Mutating a nanobody against a bacterial isomerase

The target was 2-hydroxychromene-2-carboxylate isomerase from Alphaproteobacteria. Its binding site combined helical surfaces with loops, mixing hydrophobic side chains with several lysines.

Target sequence: MRKQVDLWLDLRSPFSYLAKDPAYDLERDFEVELRLRPFALNIAGAVNLSDPEAIARGMRKIKYFYVDARRFANQRGITLLGPKKIFDQTLVHLAWLYADKSGHGRALIDLAYPRFFKREIDYEDRAAVMGLLTDAGVDTAGFDAFAATEGPAELKRHQQEAEEQGVFAVPTFVVDGELFWGQDRIDFVRAKLAA

Starting nanobody: QVQLVESGGGLVQAGGSLRLSCAASGFTSNGLAMYWYRQAPGKEREWVAAIDLIRGSTRYADSVKGRFTISRDNAKNTVYLQMNSLKPEDTAVYYCNVIVFLAGFNVKDYWGQGTQVTVSA

Backbone model:
Amino acid sequence: MRKQVDLWLDLRSPFSYLAKDPAYDLERDFEVELRLRPFALNIAGAVNLSDPEAIARGMRKIKYFYVDARRFANQRGITLLGPKKIFDQTLVHLAWLYADKSGHGRALIDLAYPRFFKREIDYEDRAAVMGLLTDAGVDTAGFDAFAATEGPAELKRHQQEAEEQGVFAVPTFVVDGELFWGQDRIDFVRAKLAA
Amino acid sequence: QVQLVESGGGLVQAGGSLRLSCAASGFTSNGLAMYWYRQAPGKEREWVAAIDLIRGSTRYADSVKGRFTISRDNAKNTVYLQMNSLKPEDTAVYYCNVIVFLAGFNVKDYWGQGTQVTVSA
């Protein structure tokens, strides 16, 4: 009876952050299993960095995304500071997968997003990410081994599954094979679940 | 403060090779791309080569493709331009340029002072 709802997120995405808590309400309001899954945006690859005009255009677009995301965030008292560099997500997404194995995946996500958008964590700093795991209640003894062995393959499998489902951006809800891209599409997700 | 210092220029005979260096300081992880430009006397500055500092991909102007190679050494924070099969028309002052990412999704570029390359017939 519990319908599966996949929500694809990137821990660097302000719209993924905005979608997270409203998505938790789906489990409260419907008989669903919400699965939060990592998807890596190719932020750097979306811009031709050999072309300075393309860089300028890309920055204007991203600046607008933050303006628009802040309209939603300000109504909820959420801080969204833009990053000072383009961060790689691999290590923190590995930490997310590792935390999820012990049932702490949501705890990790709930700490990571506000810290990142307040510029309080460097996702590329191993010590900071280990601290994130510890603060989420994760026994970290096995994390280095996981990150060096099965973790990368598992992360790649998630990325491949997202692509097979047709996911190209985040946040994306997937229900019965139907995609809903955008934090502001949750009412369509709710309508589908109510049907 | 970002500073770029070019070196490695000089006089070389046609068919020869030179390697230019651009030593960068004042940025580390927020660099987006580095470029080589050149300017011959009485002409406008023209783009020669680019390297993406995040993914490492490279691009070249058609006039130098196959002869010039841009590369980088992150440990030394230095970008190189290997120039092979040089021609008299490659004679110019060569400039290094970097675009860096700033807070608020702004960008800023910085230029070096240039290094002279002269290719004799």

All structures were modelled, and every effect on binding came from calculation rather than experiment. Numbering runs sequentially along each chain, without an antibody scheme.

At the start, the nanobody's CDR1 and CDR2 loops gathered around the target's Ala44, Leu49 and Ser50. CDR3 lay along the target's Ile55 to Tyr66 and the loop bearing Lys84 and Lys85. Each mutant was built from, and compared with, the best design so far, called the current lead.

Engineered into the starting nanobody's CDR3, leucine in place of Ile99, threonine in place of Val107 and asparagine in place of Asp109 tightened predicted binding. Leu99 kept contact with the target's Ile55 but left its Pro52, which framework Trp47 picked up. Thr107 settled against the target's Met59, which valine had only grazed, while position 109 made no lasting contact. No single mutation could be credited, and all three entered the current lead.

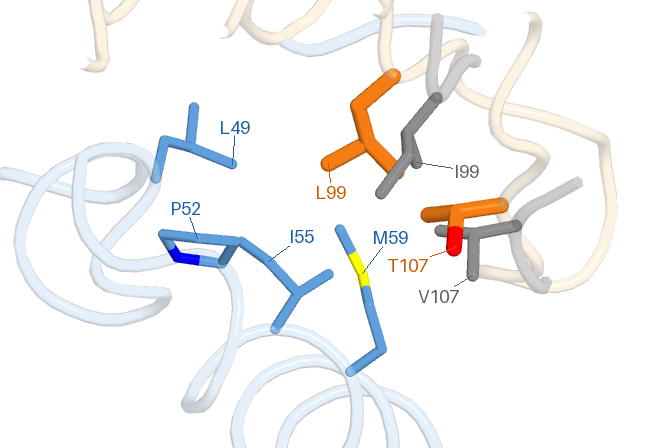
Leucine in place of Ile99 and threonine in place of Val107 near target Ile55 and Met59, with old side chains gray, new ones orange and target residues blue. Dashes in these pictures mark polar contacts in a single prediction; the description keeps to bonds found in a majority of the models.

With leucine in place of Ile54 in CDR2, the binder was predicted to bind less tightly. Leucine still met the target's Ala44 and Ile86 but lost its Leu49. The binder's Leu32 also left Leu49, and its Tyr35 and Trp47 left the target's Pro52. The loss may have reflected this wider rearrangement more than leucine itself.

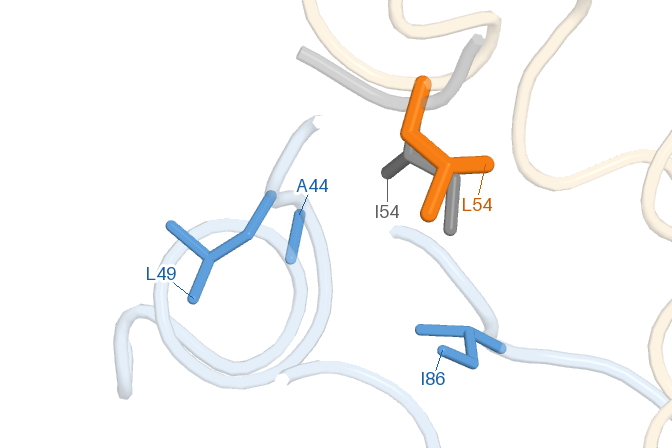
Leucine in place of Ile54, with target Ala44, Leu49 and Ile86.

Computationally, the binder carrying tryptophan in place of Phe105 in CDR3 bound more favorably than the current lead. Phenylalanine had nestled among the target's Met59, Ile62, Lys63, Tyr66 and Pro83. Tryptophan kept these neighbors and also reached Ile43 and Ile86, so its larger ring probably filled this mostly hydrophobic pocket better. This mutant became the current lead.

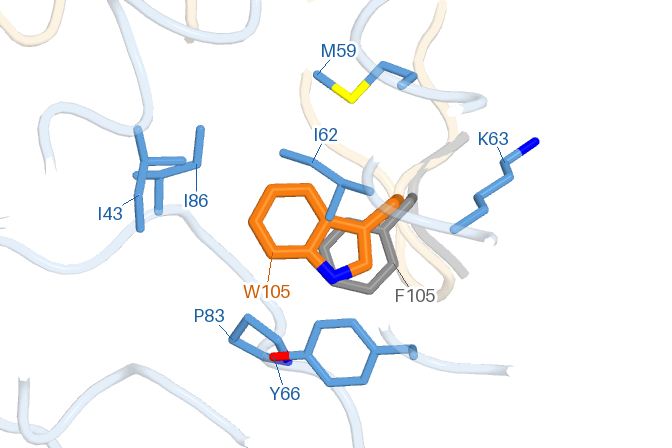
Tryptophan in place of Phe105, with target Ile43, Met59, Ile62, Tyr66 and Ile86.

With aspartate in place of Gly104 and phenylalanine in place of Trp105, the modelled interaction lost strength. Glycine had hardly met the target, whereas Asp104 formed salt bridges with the target's Arg70 and Arg119 and a hydrogen bond to its Gly82 backbone. Phenylalanine, however, gave up the target's Ile43 and Ile86. The new polar contacts apparently could not make up for the smaller ring.

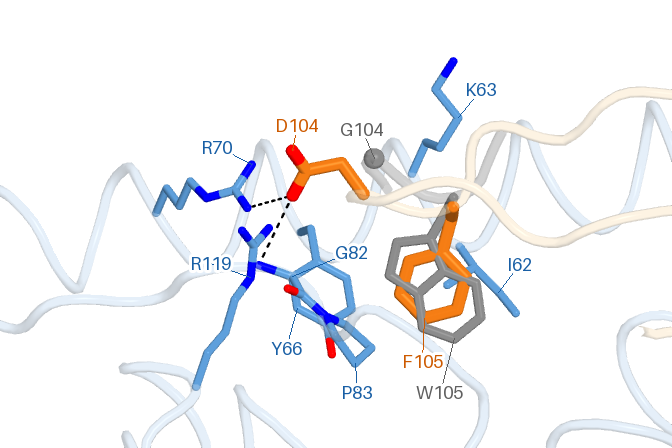
Aspartate in place of Gly104 and phenylalanine in place of Trp105, with target Tyr66, Arg70, Gly82 and Arg119.

Tyrosine in place of Leu32 and arginine in place of Tyr35, both in CDR1, severely compromised predicted affinity. Tyr32 hydrogen-bonded to the target's Ala44 backbone but lost leucine's contact with Leu49. Arg35 retained the hydrogen bond to that leucine's backbone, yet neither it nor Trp47 rested on the target's Pro52. Lost nonpolar packing was a plausible cause.

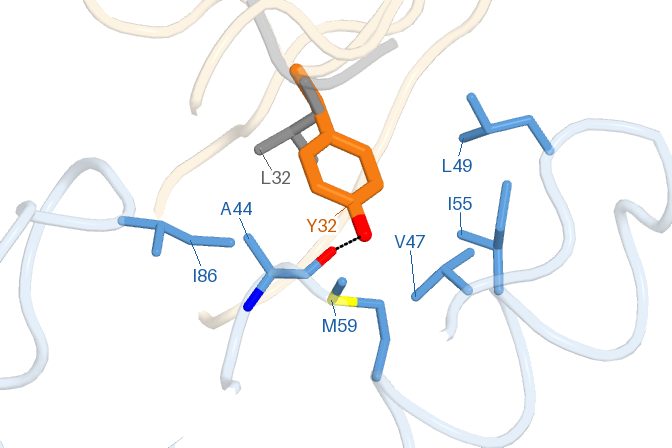
Tyrosine in place of Leu32, with target Ala44, Leu49 and Ile86.

Introduced into the current lead, threonine in place of Ser29, serine in place of Tyr35 and leucine in place of Ile54 loosened predicted binding. Thr29 still touched the target's Lys85, and Leu54 kept all of isoleucine's partners. The clearest change was at Ser35, which lost the hydrogen bond to the target's Leu49 and only brushed its Pro52, making it a likely but unproven contributor.

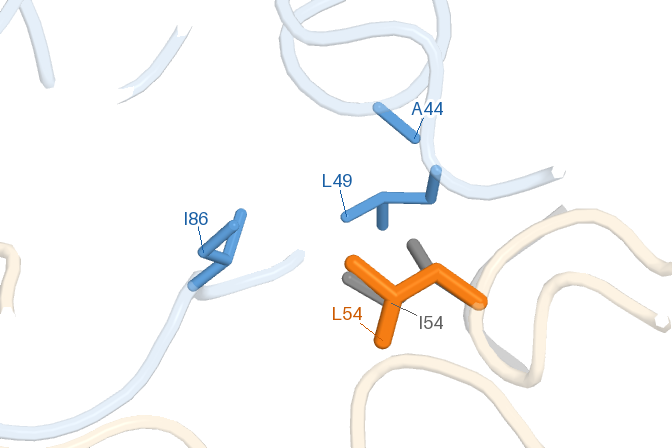
Leucine in place of Ile54, beside target Ala44, Leu49 and Ile86.

With glutamate in place of Asn30 and proline in place of Asp52, the binder appeared in the model to bind about as tightly. Position 30 stayed at the fringe of the target's Lys84 and Lys85, forming no salt bridge. The proline largely withdrew from the target's Leu49, and the binder's Arg55 left Asn42 and Ala44. New hydrogen bonds from the binder's Ser57 and Arg59 to the target's Ser50 may have compensated. The current lead stayed unchanged.

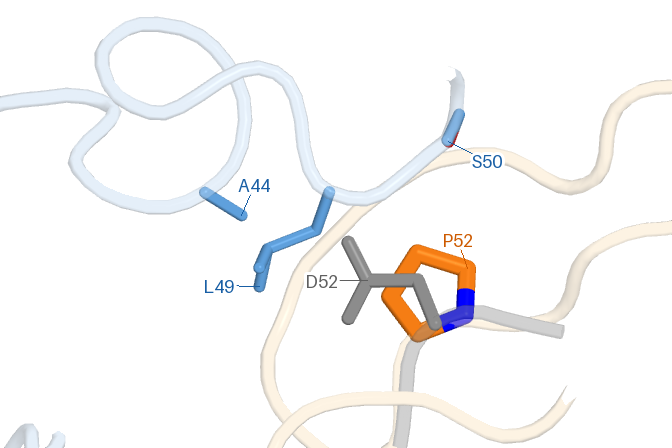
Proline in place of Asp52, with target Ala44, Leu49 and Ser50.

In the calculations, the binder carrying valine in place of Tyr35 and threonine in place of Phe101 bound comparably to the current lead, which was retained. Valine lost the hydrogen bond to the target's Leu49 but, unlike arginine or serine, stayed against its Pro52. Threonine surrendered most of the ring's contact with the target's Lys84, Lys85 and Ile86. Possibly offsetting this, the binder's Leu32 reached the target's Met59, and Trp47 hydrogen-bonded to its Glu53.

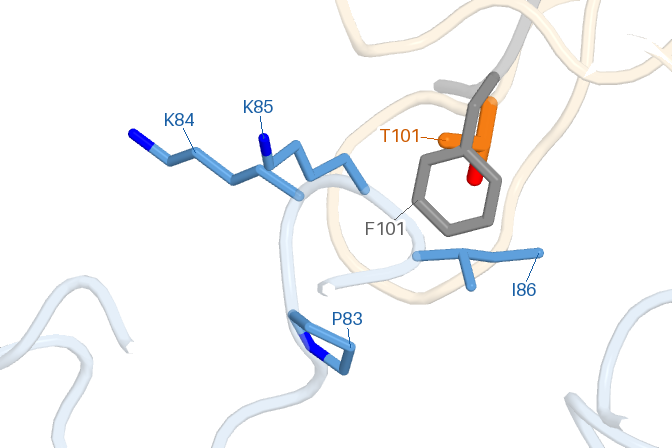
Threonine in place of Phe101, with target Lys84, Lys85 and Ile86.

With histidine in place of Asp52 and aspartate in place of Thr107, the predicted interaction lost a great deal of strength. His52 added hydrogen bonds to the backbone of the target's Ala44 and Val47, but the binder's Leu32 left Leu49, and Tyr35 lost both its partners. Asp107 drew back from the target's Met59, where a charge would be poorly suited. Either mutation could have been responsible.

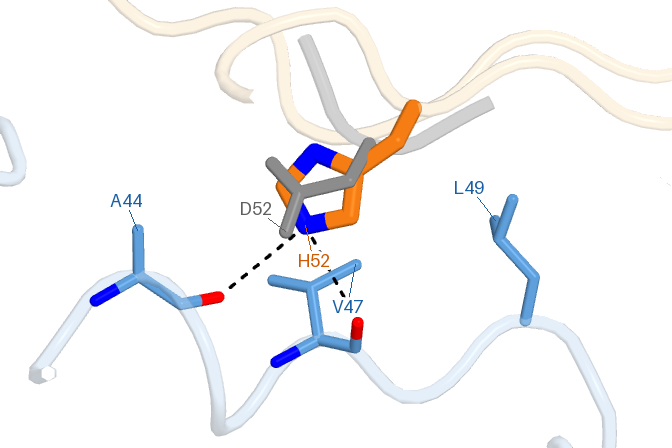
Histidine in place of Asp52, with target Ala44, Val47 and Leu49.

Proline in place of Ser29, aspartate in place of Ser57 and glycine in place of Leu99 sharply reduced computed affinity. Pro29 kept contact with the target's Lys85, while Asp57 lost serine's faint touch on Ser50. Glycine left no side chain to cover the target's Ile55, and the binder's Arg59 lost its salt bridge to the target's Asp51. Both losses could have mattered.

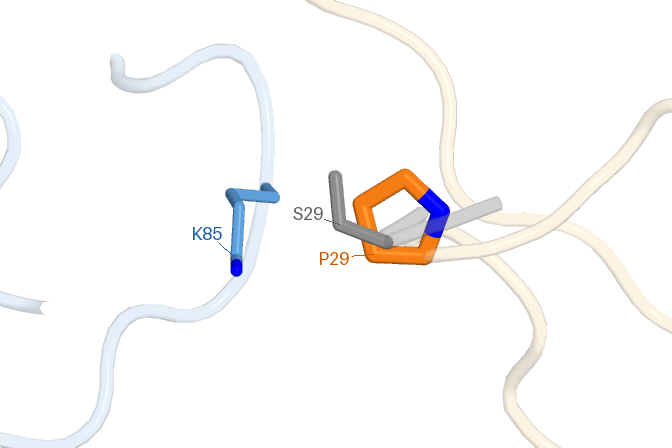
Proline in place of Ser29, with target Lys85.

Built into the current lead, arginine in place of Ser29, isoleucine in place of Arg59 and arginine in place of Gly104 weakened modelled binding. Arg29 formed salt bridges with the target's Asp122 and Glu124 but sat near its like-charged Lys85. Ile59 traded the salt bridge with the target's Asp51 for contact with Leu49, and Arg104 scarcely reached the target. The binder's Tyr35 also lost its contacts, so the costs seemed to outweigh the new charge pairs.

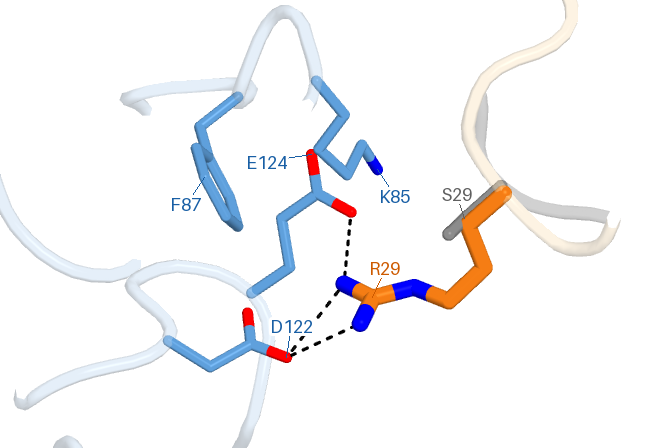
Arginine in place of Ser29, with target Lys85, Asp122 and Glu124.

With phenylalanine in place of Leu99 and tyrosine in place of Phe101, the binder was expected to bind far less tightly. Phe99 touched the target's Met59 as well as Ile55. Tyr101 kept the old ring's partners and added a hydrogen bond to the target's Pro83 backbone. Only the binder's Ser29 lost a contact, with the target's Lys85, so the contacts did not explain the large drop.

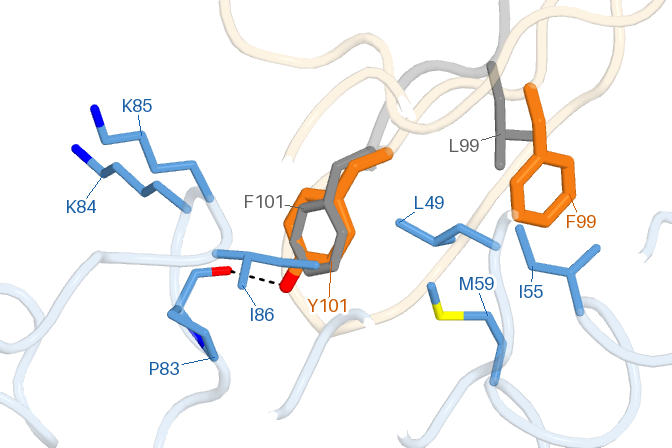
Phenylalanine in place of Leu99 and tyrosine in place of Phe101, with target Ile55, Met59 and Pro83.

Computationally, the binder carrying glutamine in place of Asn30 and tyrosine in place of Thr107 compared favorably with the current lead. Asparagine had only skimmed the target, but the longer glutamine lay against its Lys85 and Ile86 and hydrogen-bonded to the Ile86 backbone. Tyrosine spread across the target's Ile55, Ala56 and Met59, a nonpolar helix face where threonine had met only Met59. Either or both could have helped, and both entered the current lead.

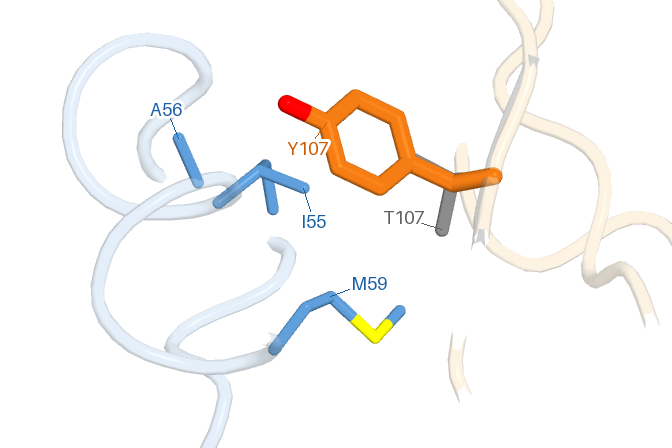
Tyrosine in place of Thr107, with target Ile55, Ala56 and Met59.

With leucine in place of Ile54 in this new background, the predicted interaction kept about the same strength. Leucine retained the target's Ala44, Leu49 and Ile86, and nothing else shifted. Its earlier cost therefore seemed to depend on context. With no gain, the current lead kept isoleucine.

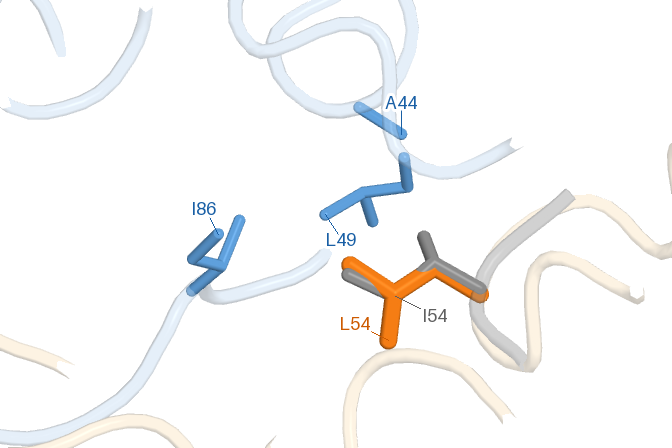
Leucine in place of Ile54, among target Ala44, Leu49 and Ile86.

Valine in place of Ala33, asparagine in place of Asp52 and isoleucine in place of Arg55 compromised predicted affinity. Val33 and Asn52 both lost contact with the target's Leu49, although asparagine hydrogen-bonded to its Ala44 backbone. Ile55 of the binder gave up arginine's hold on the target's Asn42 and Ala44. The binder's Leu32 and Tyr35 also let go of Leu49, suggesting that the cluster around it had come apart.

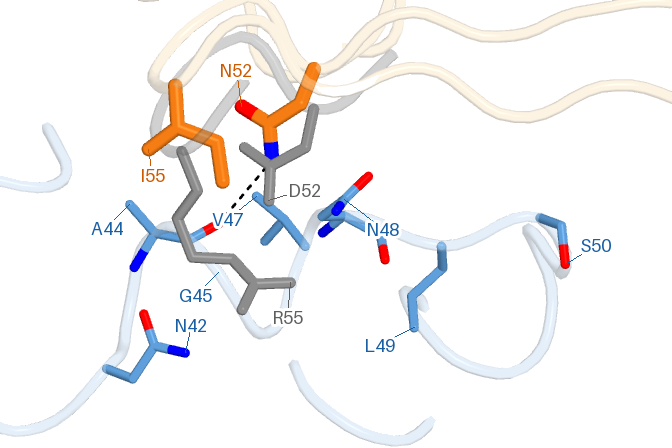
Asparagine in place of Asp52 and isoleucine in place of Arg55, with target Asn42, Ala44 and Leu49.

The best design overall carried Gln30, Leu99, Trp105, Tyr107 and Asn109. It was predicted to bind far better than the starting nanobody, with a confidently modelled interface.

Final nanobody: QVQLVESGGGLVQAGGSLRLSCAASGFTSQGLAMYWYRQAPGKEREWVAAIDLIRGSTRYADSVKGRFTISRDNAKNTVYLQMNSLKPEDTAVYYCNVLVFLAGWNYKNYWGQGTQVTVSA

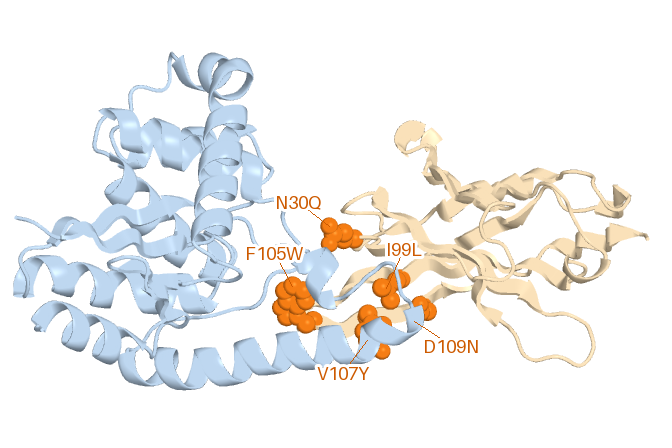
The final complex, with the target pale blue, the binder pale orange and side chains that differ from the start as orange spheres.

The predictions favored nonpolar coverage of this target. The clearest preference was for tryptophan at binder position 105, in the pocket between the target's Ile43, Met59, Tyr66 and Ile86. Leu99 and Tyr107 covered the neighboring helix, and Gln30 and Phe101 met the loop around the target's Lys85, though none was tested alone. The binder's Leu32, Ala33, Asp52 and Ile54 enclosed the target's Leu49. Position 35 appeared to need a side chain that could rest on the target's Pro52, while Arg59 paired with the target's Asp51.

The predictions argued against shrinking position 105 or disturbing the packing around the target's Leu49 and Pro52. Glycine or phenylalanine at binder position 99 and aspartate at 107 appeared only in much weaker combinations. New salt bridges and hydrogen bonds did not ensure a predicted gain, especially when they came at the expense of existing packing.